Interviewer: A lone histidine sits amid the largely greasy strands of this site, on the DUF4440 domain-containing protein from Erysipelotrichales. The target is: MYNTLLQLEKDFFKISKITDIIWLNDTLHDDFKEIGSSGLVFNKQDTMKALSSLKSNKEIAIYNFEFLNLKLDCWMVHYVTKDKNEMTYRTSIWLKEDRLKIIFHQATKLNGQHTLNES

The starting design, a 67-residue minibinder, is: QQRRFSPARRQRFINALQAQIGFTEGVLRENDEEDDGEDEETKRRFREALEEILRLLRAIKRIVEEQ

Predicted structure:
């Protein structure tokens, strides 16, 4: 489960995955909702539209990746990403239906120093 | 695997959830206080989305605390 969820989160930073409309549609839950570090809220349709406008991969490293089984077929992941000098807490909720689908993501900008262990 | 739920691991998840709750509360407060030119229906829908996210985060935090 650790490697599966970690790879799915990494895939959302890869242009080759997020421009695969079939993969994106199958991986985003129909009720998907996200709040970004700007405070903007996106649903599944908003997210698919925004990602279709991306031109290149983001150079983002994932640190301190952890997961927790909240209940049957439901996992929470938490990790930190670093993009140049900016660090972001990220939380996602994954549900297993016919496959794993992300139903929630939140990115929150971090301030200050944190201990990072690359995942 | 991360199968064991230790007190330290539980606390790391609680801390993350608390930070994200605090951020979301701040966004909600700014939406209520700022006159940013958005119409009232747009502000109402944004408020409702933030409140839904807060209910989710708080419910998850309660579940983690009870582990």
């Amino acid at each position: 489960m650790y490697n599966t969820l970690l790879q799915l989160e990494k895939d959302f930073f890869k242009i080759s995955k997020i421009t695969d409309i079939i993969w994106l549609n199958d991986t985003l839950h129909d009720d998907f909702k996200e709040i970004g570090s700007s405070g903007l809220v996106f649903n599944k349709q908003d997210t698919m539209k925004a990602l279709s406008s991306l031109k290149s991969n983001k150079e983002i490293a994932i640190y301190n990746f952890e997961f927790l089984n909240l209940k049957l077929d439901c996992w929470m992941v938490h990790y930190v990403t670093k993009d140049k000098n900016e660090m972001t807490y990220r939380t996602s909720i994954w549900l297993k239906e016919d496959r794993l689908k992300i139903i929630f993501h939140q990115a929150t900008k971090l301030n200050g120093q944190h201990t990072l262990n690359e995942s | 695997q991360q199968r064991r739920f230790s007190p330290a691991r539980r606390q790391r998840f609680i801390n993350a959830l608390q930070a994200q709750i605090g951020f979301t509360e701040g966004v909600l407060r700014e939406n209520d206080e700022e006159d940013d030119g958005e119409d009232e229906e747009t502000k109402r829908r944004f408020r409702e989305a933030l409140e839904e996210i807060l209910r989710l985060l708080r419910a998850i935090k309660r579940i983690v605390e009870e582990q």

How do they meet?

Designer: All structures and outcomes here are computed, and no experiment supports them. The binder lays two helices across the target's strands. Helix 1 covers that histidine, H78, and runs toward the loop at target S37, while helix 2 rests on target V41, F104 and L70.

Interviewer: What do L17A and F23L do together in helix 1?

Designer: They are predicted to diminish binding sharply. Binder L17 lay against target M76, and F23 against I35, S37, G39 and T108; now there is no reliable pose. Both side chains shrink, so lost packing is plausible, but neither can be singled out.

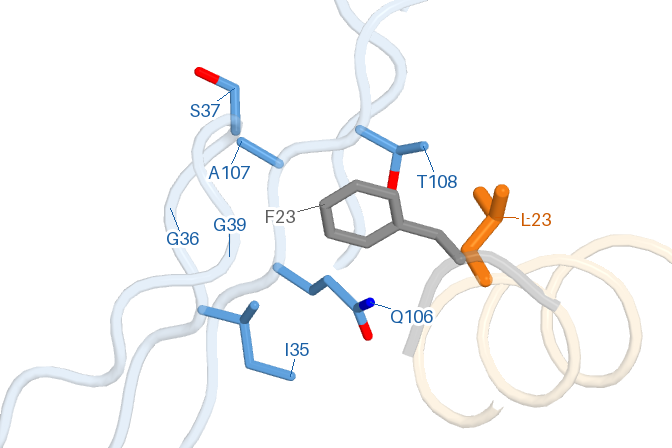
F23L near target I35, S37 and T108, with the old side chain gray, the new one orange and target residues blue. Here and below, any dashes link polar atoms that lie close in one sampled model; the description keeps to bonds found in a majority of the models.

Interviewer: And L17M with A49W, in helix 2?

Designer: That pair is computed to be unfavorable. Binder A49 only grazed target V41, and tryptophan may be too bulky there, but L17's contact with M76 is altered too, and the pose is too uncertain to decide.

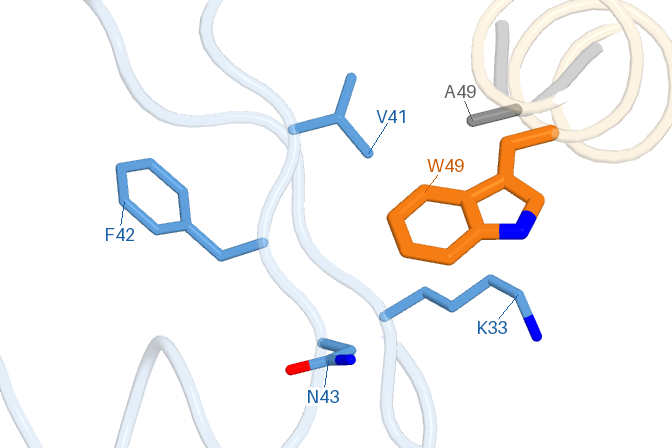
A49W beside target K33, V41 and N43.

Interviewer: What about A16V in helix 1?

Designer: It is predicted to boost binding, making this the best design so far. Alanine touched target H78; valine also reaches Y89, probably filling space beside the rings. Binder A19 loses Y89, while I63 gains target L70.

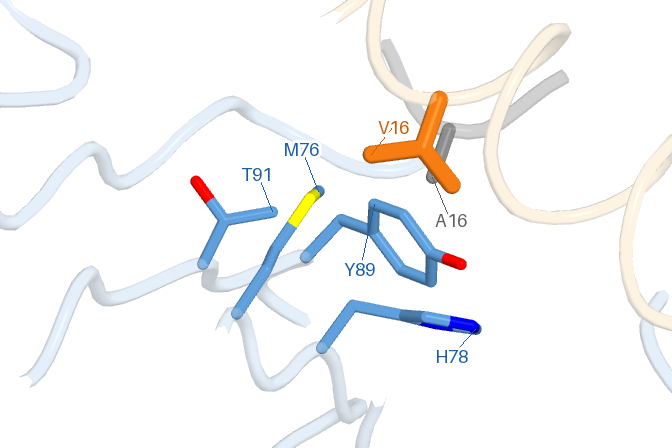
A16V with target H78 and Y89.

Interviewer: With V16 kept, how does F13L fare?

Designer: It is computed to be strongly unfavorable. Binder F13, on helix 1, spans target E66, F67, L68, M76 and H78. Leucine yields no dependable pose, suggesting that greasiness alone cannot replace the flat ring.

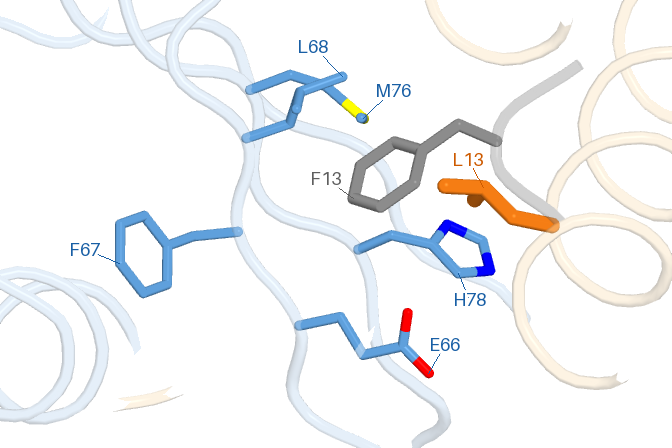
F13L among target E66, F67, L68, M76 and H78.

Interviewer: And R12F with L17F?

Designer: A large drop in binding is predicted, and the binder's placement becomes uncertain. Binder R12 can no longer form its salt bridge with target E66, and a ring replaces the leucine against M76. Either could be responsible.

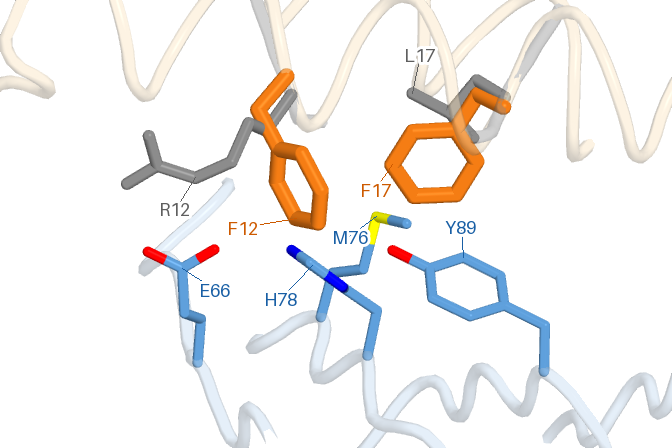
R12F and L17F, laid onto the earlier design's pose, near target E66 and M76.

Interviewer: What does F23R do?

Designer: This one is computed to be favorable and becomes the best design so far. Arginine gives up the ring's packing on target I35, S37 and G39, keeps T108, and hydrogen-bonds to the S37 backbone. Binder Q20 gains bonds to T108 and the Q106 backbone, though V16 slips off Y89. This loop edge seems to suit a long hydrogen-bond donor.

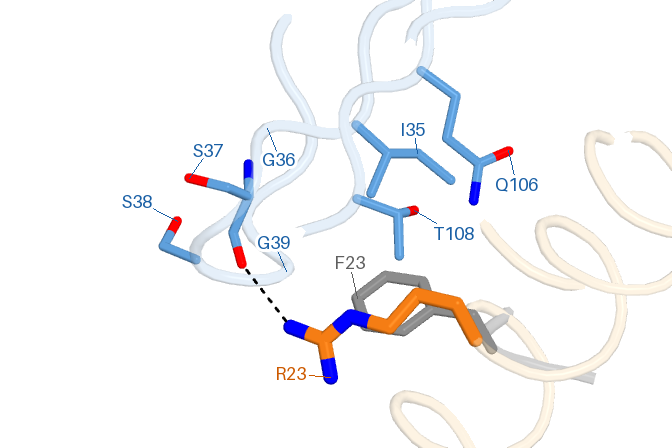
F23R beside target S37, G39 and T108.

Interviewer: Keeping R23, what about F13Y?

Designer: It is predicted to diminish binding greatly. No trustworthy pose remains, although tyrosine adds only a hydroxyl. Perhaps the patch around target L68 and M76 cannot accommodate that extra group.

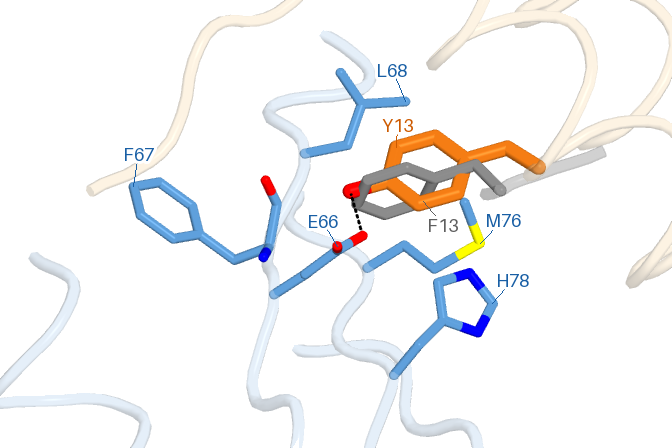
F13Y with target F67, L68, M76 and H78.

Interviewer: And R3Q, in the opening loop?

Designer: Predicted binding is essentially unchanged. Neither side chain holds a steady target contact. Binder Q67 gains a hydrogen bond to the target L70 backbone, to no evident benefit, and R3 stays.

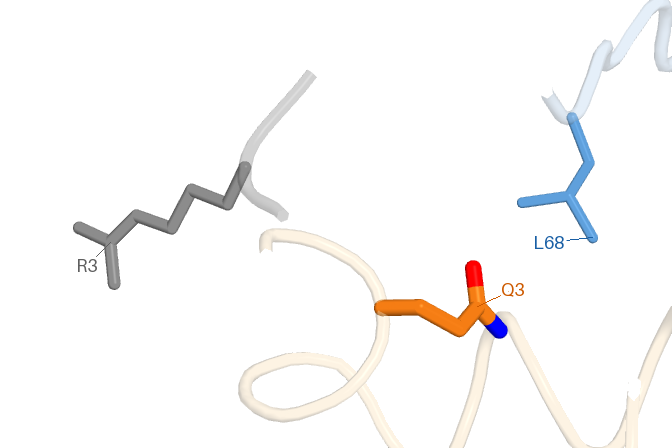
R3Q near target L68, with the old binder laid onto the new pose.

Interviewer: What about A19M and A49M, one on each helix?

Designer: Together they are predicted to boost binding, giving a new best design so far. The alanines made little or no contact. Now binder M19 lies on target Y89, and M49 on K33, V41 and N43. Binder I53 gains K33, while it and F46 lose their packing on V41. Flexible methionines probably cover surface alanine cannot reach, though their shares are unknown.

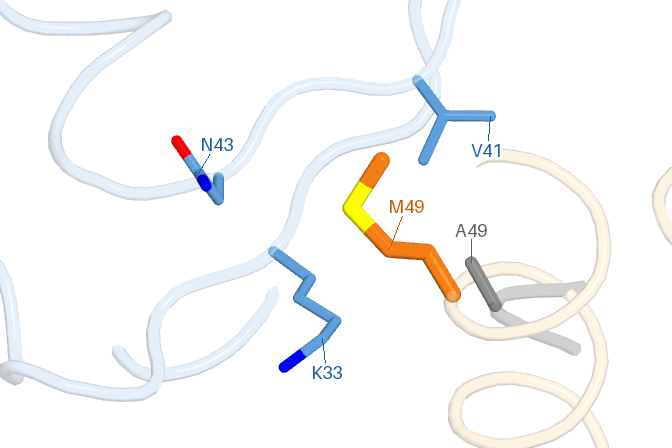
A49M against target K33, V41 and N43.

Interviewer: With both methionines kept, does Q18R matter?

Designer: It is computed to be neutral and is not kept. This helix 1 position makes no lasting target contact with either side chain.

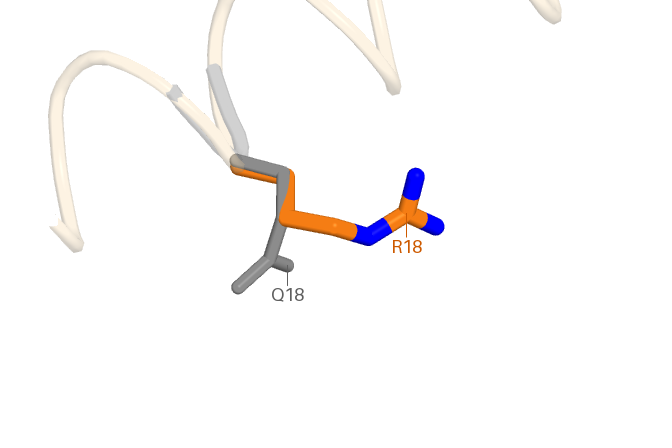
Q18R, with no target residue close enough to draw.

Interviewer: How about F13Q?

Designer: The substitution is predicted to diminish binding. Glutamine hydrogen-bonds to target E66 and H78, but the ring's broad packing disappears, as does binder Q20's bond to the Q106 backbone. Binder I60 picks up M76. The polar contacts apparently preserve a pose without matching phenylalanine.

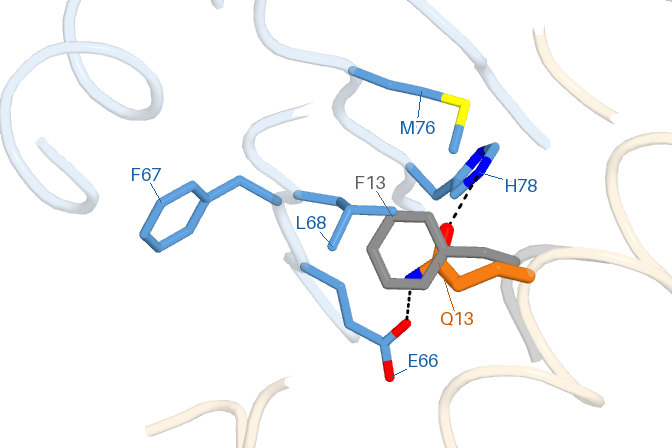
F13Q with target E66 and H78.

Interviewer: And L17V?

Designer: Binding is predicted to stay about level. Valine still touches target M76, which may be enough here, even though binder Q20 loses its bond to the Q106 backbone. L17 is retained.

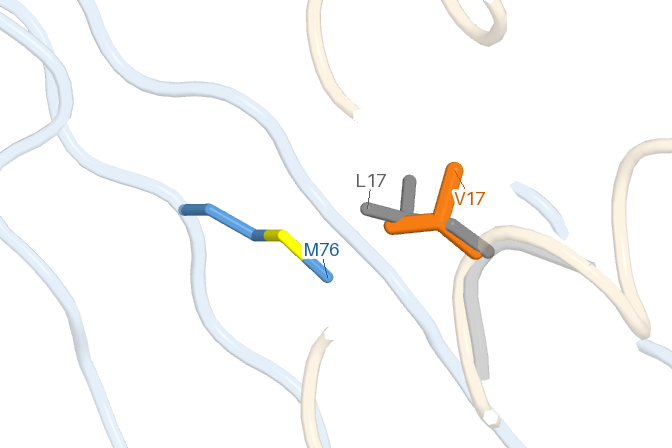
L17V beside target M76.

Interviewer: What of V16P with F46L, in helix 2?

Designer: The pair is computed to be highly unfavorable. Binder V16 by now touches target H78, Y89 and T91; proline keeps only Y89, and binder Q20 loses its T91 packing and bonds to Q106. Binder L46 sits on V41, which F46 merely brushed, and M19 gains T108. Proline may distort helix 1, but its effect is not isolated.

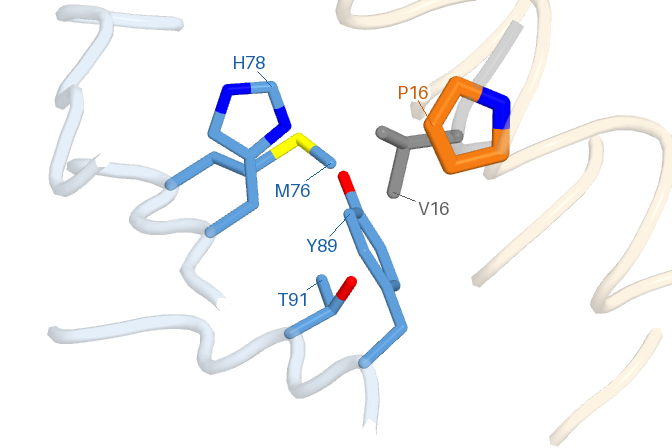
V16P near target H78, Y89 and T91.

Interviewer: And F13V?

Designer: Predicted binding is steeply diminished, with no credible pose. Valine is presumably too short to span the patch from target E66 to H78.

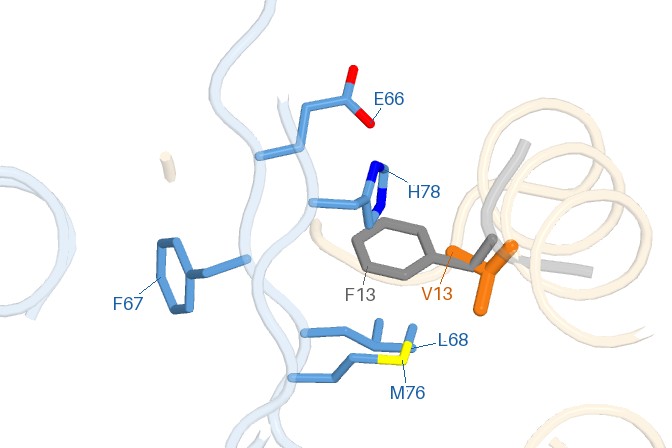
F13V among target E66, L68, M76 and H78.

Interviewer: What happens with Q20T in helix 1?

Designer: It is computed to be unfavorable. Binder Q20 hydrogen-bonds to target T91, Q106 and T108, whereas threonine only packs against F104 and Q106, probably lacking the reach. Binder R23 finds new backbone bonds to G36 and A107, apparently without compensating, and L56 loses F104.

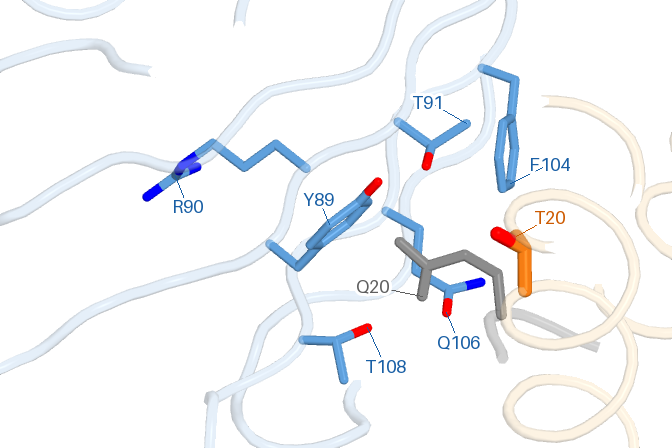
Q20T with target T91, F104, Q106 and T108.

Interviewer: And R9K with F13L?

Designer: These are predicted to diminish binding severely, and the pose is unresolved. Binder R9, on helix 1, bonded to the target F67 backbone. F13L alone was similarly damaging earlier, so little can be learned about lysine.

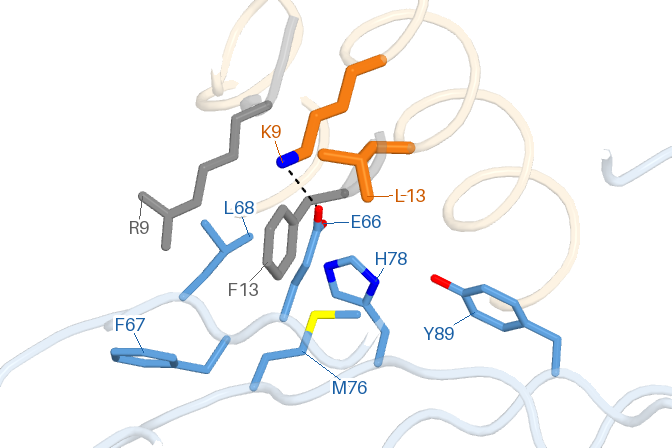
F13L and R9K near target E66, F67 and H78.

Interviewer: What about V16I?

Designer: It is computed to be very unfavorable. Isoleucine keeps target H78 but loses Y89 and T91. Binder F13 comes off H78, I63 off L70, and Q20 loses its Q106 backbone bond, though R23 gains hydrogen bonds. The extra carbon may nudge the helix out of its seat.

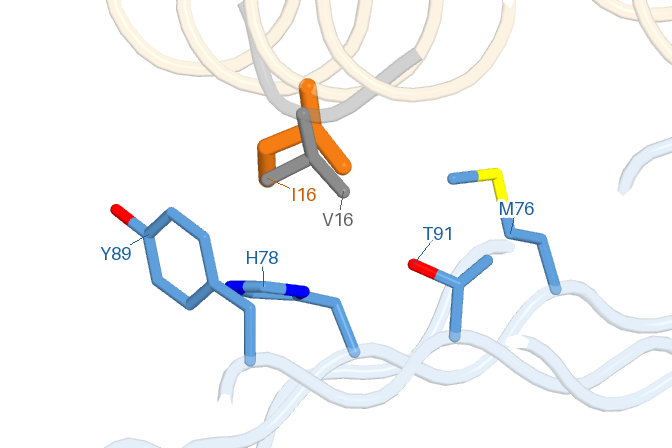
V16I beside target H78, Y89 and T91.

Interviewer: And L57F in helix 2?

Designer: A large loss of binding is predicted. The ring keeps leucine's contact with target F104 and adds Q106, while binder Q20 loses its Q106 backbone bond and R23 gains bonds nearby. Crowding is possible, but L17V lost that bond at no clear cost, so the contacts do not fully explain this.

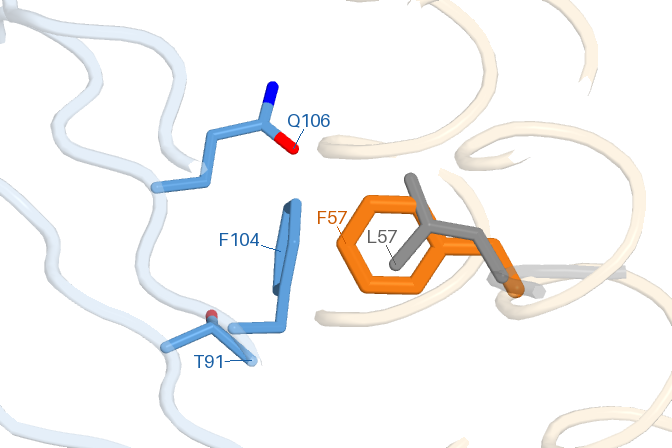
L57F against target F104 and Q106.

Interviewer: How does Q20M fare?

Designer: It is predicted to diminish binding greatly. Methionine packs on target T91, F104 and Q106, but glutamine's hydrogen bonds vanish, and binder I63 leaves L70. As with threonine, packing seems a poor replacement for the amide.

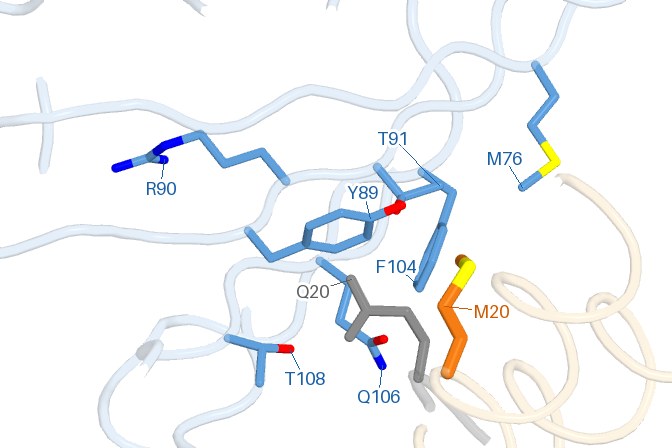
Q20M with target T91, F104, Q106 and T108.

Interviewer: Which design is best overall?

Designer: The one carrying A16V, A19M, F23R and A49M. It is computed to be far more favorable than the start, with a confidently modelled interface: QQRRFSPARRQRFINVLQMQIGRTEGVLRENDEEDDGEDEETKRRFREMLEEILRLLRAIKRIVEEQ

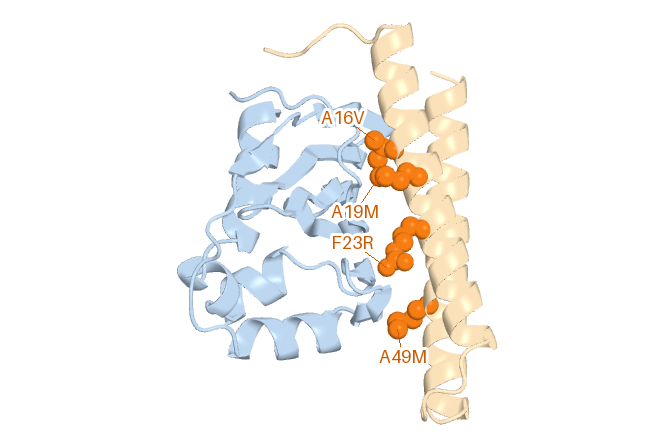
The final complex, target pale blue and binder pale orange, with side chains that differ from the start as orange spheres.

Interviewer: So what does this target want from a binder?

Designer: The predictions favor phenylalanine at binder position 13, across target L68, M76 and H78; valine at 16, against H78 and Y89; and glutamine at 20, bonding to T91, Q106 and T108. Around that core they favor arginine at 23 for the S37 backbone and, as a pair, methionines at 19 and 49. Leucine or valine serves at 17, and leucine suits 57 against F104. Binder R12 and E52 form salt bridges with target E66 and K33, though neither is probed alone. The predictions argue against replacing F13 or Q20, adding bulk at 16 or 57 and, less certainly, putting proline in helix 1.